Biochemist: The target is glycine cleavage system H protein from Alphaproteobacteria.

Target sequence: MSIVRFNDNHQWVRLDGSEAVVGITDYAQTQLGEIVHVDLPQVGKRVEQAREVAAIESVKVANELLAPLSGEVTGVNTALNDDPAKINGDPMGKGWLFKLRLADAKEFDALLDEEAYKRFVNALGTTNL

Starting binder: MSERARRQIEEIKRMMREGPLSPEERAAARDVLARIKREAAAMGDERLERRAASFIRAVEKHA

Structural biologist: Every structure and outcome here is predicted, and none is measured.

Biochemist: Suppose the binder carries R47K. Does it bind more poorly?

Structural biologist: No, it is predicted to bind better. Lys47, on helix 3, keeps arginine's salt bridge to target Asp39, so the contacts don't explain the gain. This mutant becomes the parent sequence, the basis for further changes and comparisons.

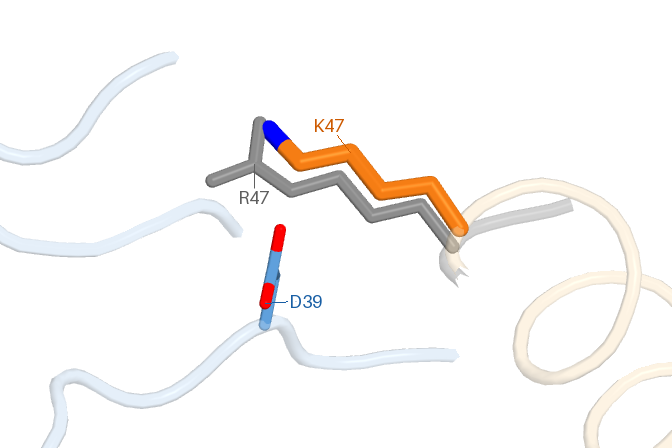
R47K beside target Asp39, with the old side chain gray, the new one orange and target residues blue. Here and below, any dashes link polar atoms that lie close in one sampled model; the description keeps to bonds found in a majority of the models.

Biochemist: Is K47Q with F55Q neutral for binding?

Structural biologist: No, it is predicted to be very detrimental, with no reliable bound arrangement. Glutamine lacks the charge that pairs with target Asp39 and the ring that rests against target Val36 and Glu57. Either loss could matter.

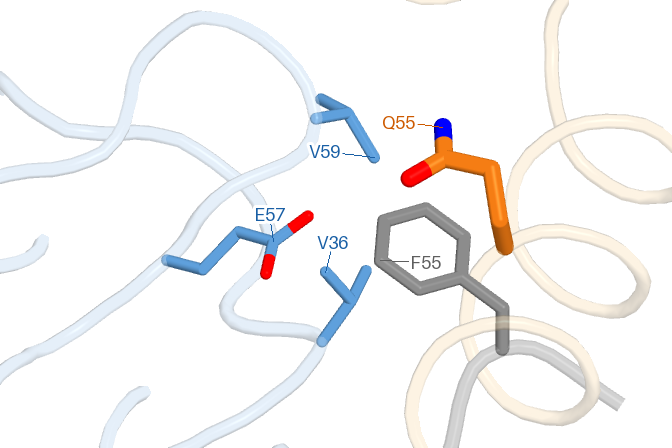
F55Q with target Val36, Glu57 and Val59.

Biochemist: Does M16I with F55L bind more tightly or more loosely than the parent sequence?

Structural biologist: Far more loosely, by prediction. Ile16, on helix 1, still touches target Val59. Leu55, on helix 3, keeps target Val36 but loses Glu57, while binder His62 gains packing against target Glu34. Branched side chains may fit less well, but neither change is isolated.

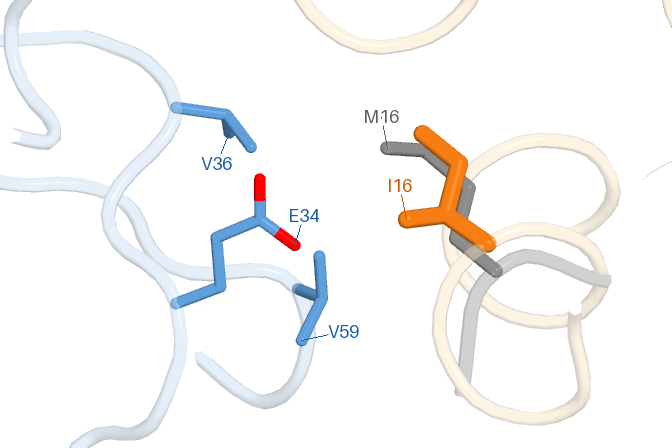
M16I with target Glu34, Val36 and Val59.

Biochemist: With K13Q and S54D, is binding tightened or loosened?

Structural biologist: Greatly loosened in the prediction, which finds no convincing placement. In the parent sequence, Lys13 on helix 1 pairs with target Glu57, and Ser54 on helix 3 hydrogen-bonds to target His37. Removing a positive charge and adding a negative one probably suits this acidic surface poorly.

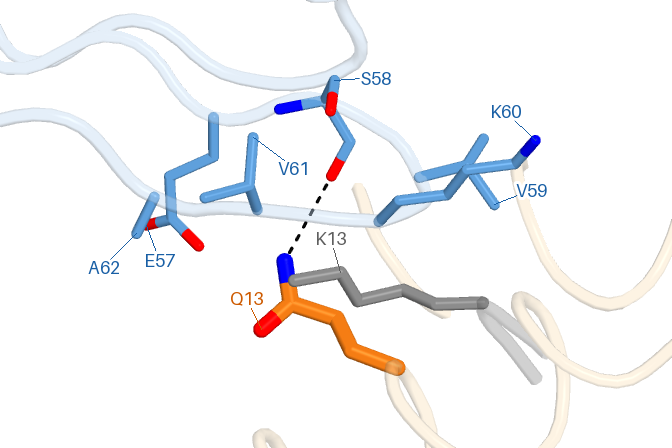
K13Q with target Glu57, Ser58, Val59 and Lys60.

Biochemist: Label K13R with R17F as a gain, a loss or neutral.

Structural biologist: A predicted loss. Binder Arg13 trades the salt bridge with target Glu57 for hydrogen bonds to the backbone of Val59 and Lys60. Binder Phe17 still lies against those residues but cannot make Arg17's hydrogen bond to the Val59 backbone. The new bonds apparently don't compensate.

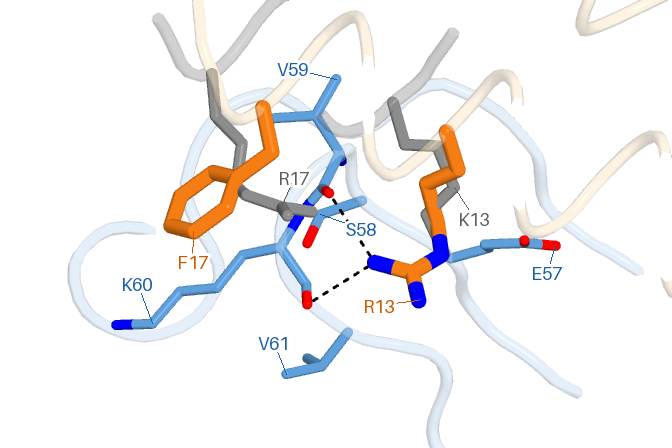
K13R and R17F with target Glu57, Val59 and Lys60.

Biochemist: Does R50K with A58Y enhance affinity?

Structural biologist: No, predicted affinity is comparable, and the parent sequence stays. On helix 3, Tyr58 keeps alanine's contact with target Val36 and adds Glu34 and Val59. However, binder positions 50 and 61 lose their salt bridges to target Asp39 and Asp83, and binder Arg57 stops packing against target Asp82. These effects may cancel.

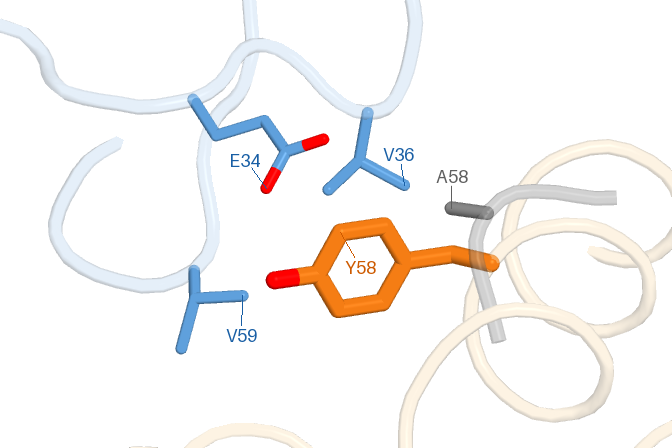
A58Y with target Glu34, Val36 and Val59.

Biochemist: Suppose S54T is present. Is this a poorer binder?

Structural biologist: Yes, it is predicted to be much poorer. Thr54 keeps the hydrogen bond to target His37 and also touches Pro84, but binder Lys47 loses its bridge to target Asp39. The extra methyl group may nudge the helix out of position.

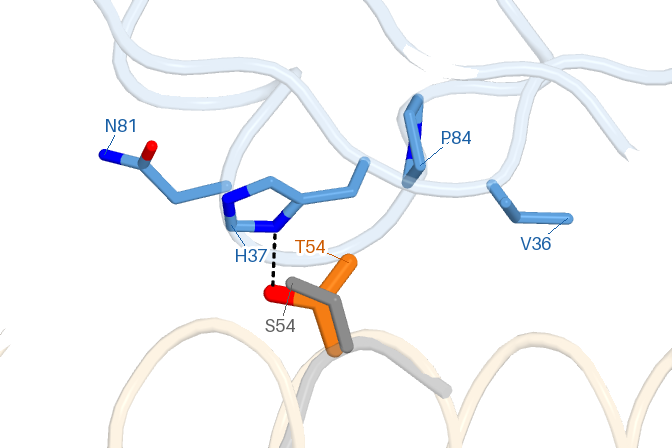
S54T with target His37 and Pro84.

Biochemist: Are R57L and A58R together neutral?

Structural biologist: No, they are computed to be highly detrimental, leaving the binding geometry uncertain. Leucine cannot reproduce binder Arg57's salt bridge to target Asp82 or its hydrogen bond to the Asn81 backbone. Arginine at 58 may also crowd target Val36.

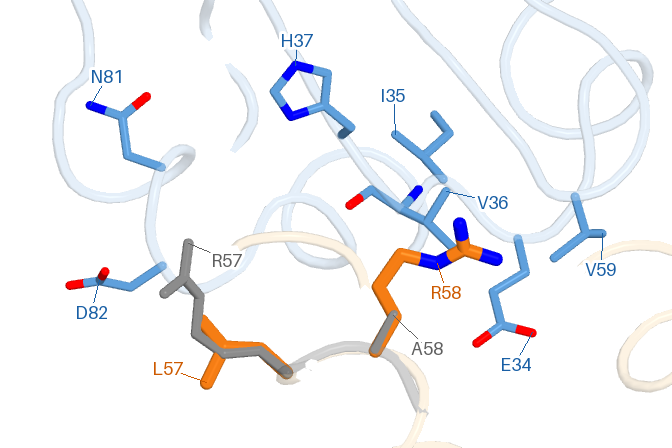
R57L and A58R laid onto the parent sequence's pose, with target Val36, Asn81 and Asp82.

Biochemist: Does A42L with A52L bind more tightly or more loosely?

Structural biologist: More tightly, by prediction, and both changes join the parent sequence. Neither position, on helices 2 and 3 respectively, steadily touches the target before or after, so the leucines may act through the binder's own packing.

Elsewhere, binder Ser54 switches its hydrogen bond from target His37 to the Val36 backbone, binder Arg57 bonds to the target's Asp82 backbone, and binder His62 settles against target Glu34. Binder Glu10 is no longer close to the like-charged target Glu57, though binder Arg50 loses its bridge to target Asp39.

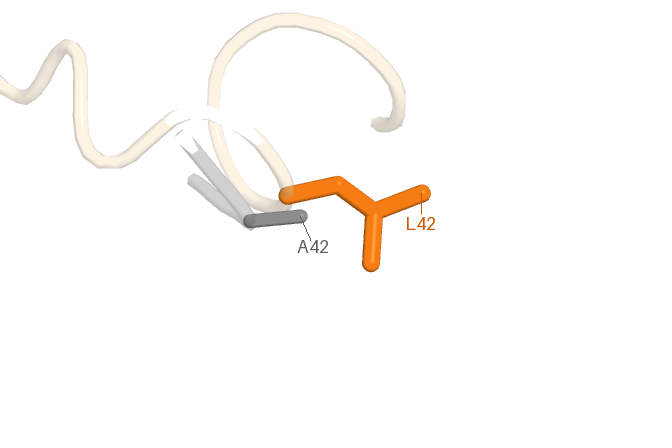
A42L, with no target residue close enough to draw.

Biochemist: Do K47E and K61L tighten or loosen binding?

Structural biologist: They are expected to loosen it greatly, and no dependable complex emerges. Binder Lys47 and Lys61 pair with target Asp39 and Asp83. Glutamate probably repels the former aspartate, and leucine offers the latter no charge.

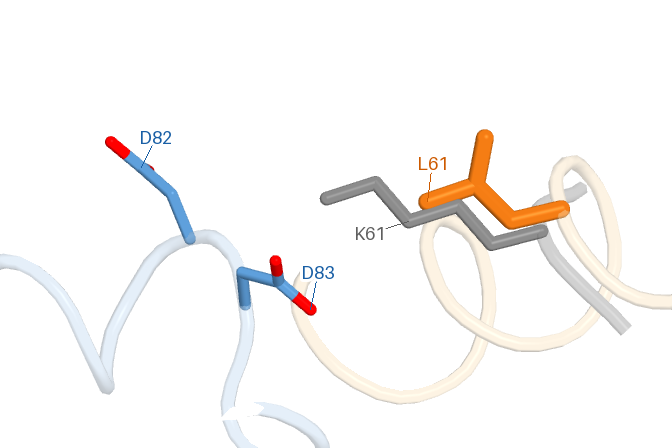
K61L laid onto the parent sequence's pose, with target Asp82 and Asp83.

Biochemist: Is E25D with F55M a gain, a loss or neutral?

Structural biologist: A predicted gain, and both changes are carried forward. Position 25, on helix 2, makes no lasting target contact either way. Met55 rests against target Val36 as phenylalanine does, and binder Glu10 is again near target Glu57. Flexible methionine may fit better, but the contacts don't show which change helps.

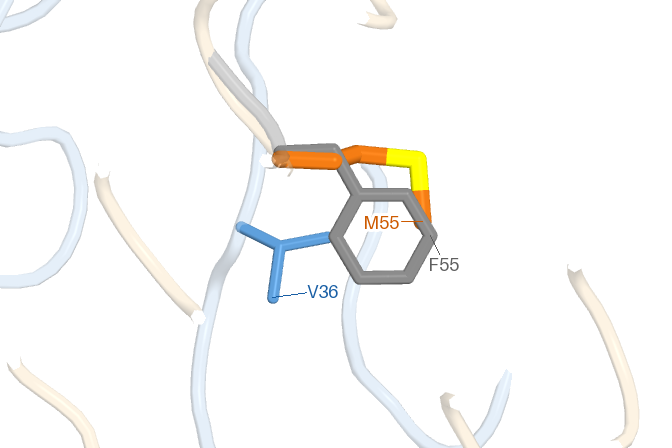
F55M with target Val36.

Biochemist: Does K47Y with R50S show enhanced affinity over the parent sequence?

Structural biologist: No, predicted affinity is sharply diminished. Tyr47 lies against target His37 and Asp39 but forms no salt bridge. Binder position 50 only grazes His37 before and after. The lost bridge is a plausible cause, though both changes remove positive charge.

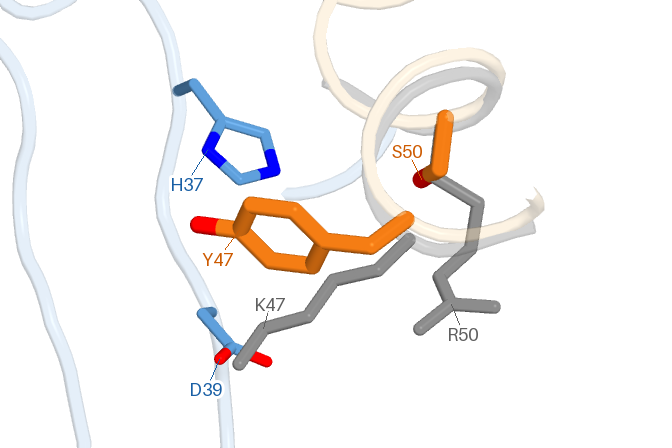
K47Y and R50S with target His37 and Asp39.

Biochemist: Suppose the change is K13E. Does binding suffer?

Structural biologist: Yes, severely in the prediction, with no trustworthy bound position. Binder Lys13 pairs with target Glu57 and touches Val59, so reversing its charge probably turns attraction into repulsion.

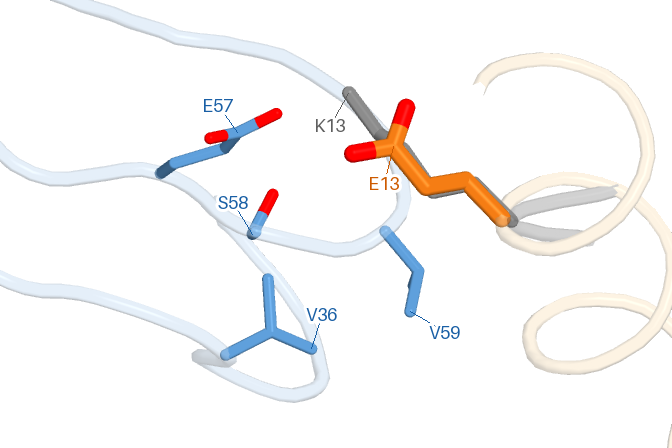
K13E laid onto the parent sequence's pose, with target Glu57 and Val59.

Biochemist: Is K47R with K61R neutral?

Structural biologist: Yes, it is predicted to be about neutral, and the parent sequence stays. Arg47 keeps the bridge to target Asp39. Arg61 keeps its bond to the target's Asp82 backbone and touches Asp83, but loses that salt bridge, as binder Arg57 loses its own to Asp82. Preserving the charges may cushion those losses.

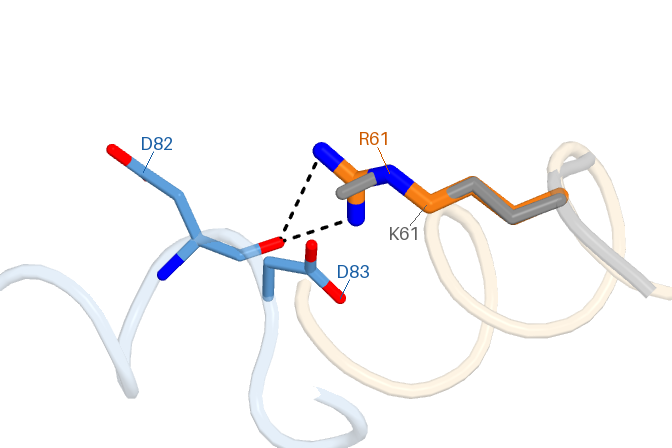
K61R with target Asp82 and Asp83.

Biochemist: Does S54D with K61R bind more tightly or more loosely?

Structural biologist: Much more loosely, as modelled. Asp54 hydrogen-bonds to target His37 instead of the Val36 backbone, and binder Arg57 loses its bridge to target Asp82. Arg61 keeps lysine's contacts and is tolerated in the previous mutant, so suspicion falls on aspartate's size and charge.

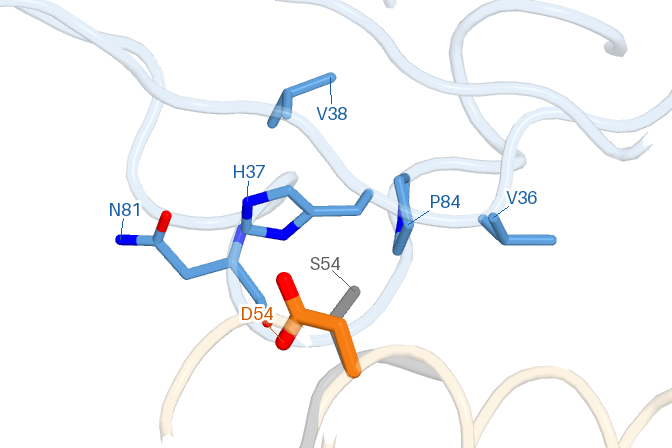
S54D with target Val36, His37 and Asn81.

Biochemist: With S54N and M55L, is binding tightened or loosened?

Structural biologist: Greatly loosened, by prediction. Asn54 gives up the target's Val36 backbone for hydrogen bonds to His37 and the Asn81 backbone, while Leu55 still touches Val36. Binder Lys13 gains a bond to the target's Ser58 backbone, but binder Lys61 and His62 lose some of their contacts with target Asp82, Asp83 and Glu34. Either change could be displacing the end of helix 3.

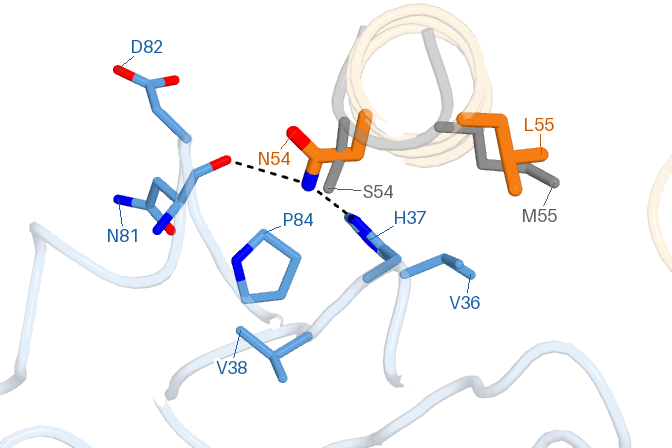
S54N and M55L with target Val36, His37 and Asn81.

Biochemist: Which design is best overall?

Structural biologist: The one carrying E25D, A42L, R47K, A52L and F55M, predicted to bind far better than the start, with a confidently modelled interface.

Final sequence: MSERARRQIEEIKRMMREGPLSPEDRAAARDVLARIKREAALMGDEKLERRLASMIRAVEKHA

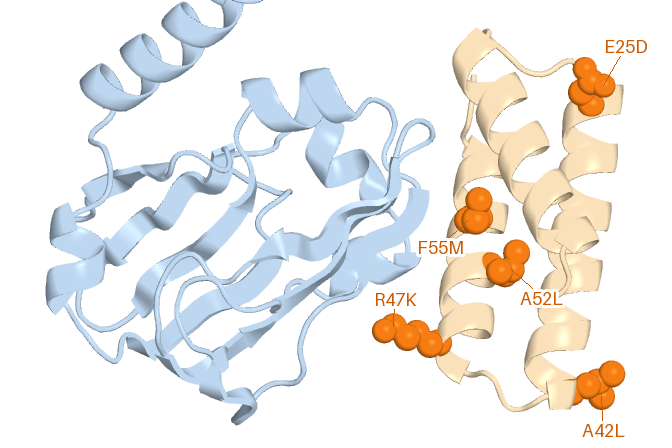
The final complex, with the target pale blue, the binder pale orange and side chains that differ from the start as orange spheres.

Biochemist: What does this target want from a binder?

Structural biologist: The predictions favor positive side chains facing its acids: binder Lys13 and Arg51 at target Glu57, Lys47 at target Asp39, Arg57 at target Asp82, and Lys61 at target Asp83. They also favor nonpolar contact, with binder Met55 and Ala58 against target Val36 and binder Met16 against target Val59. Binder Arg17 and His62 add hydrogen bonds to the target's Val59 backbone and Glu34. Away from the interface, binder Leu42 and Leu52 are favored as a pair.

Binder position 54 seems to need a small serine: threonine fares badly alone, as do aspartate and asparagine alongside other changes. The predictions also argue against removing or reversing the interface's positive charges, and against glutamine or leucine at 55, although those substitutions at 55 appear only in combination.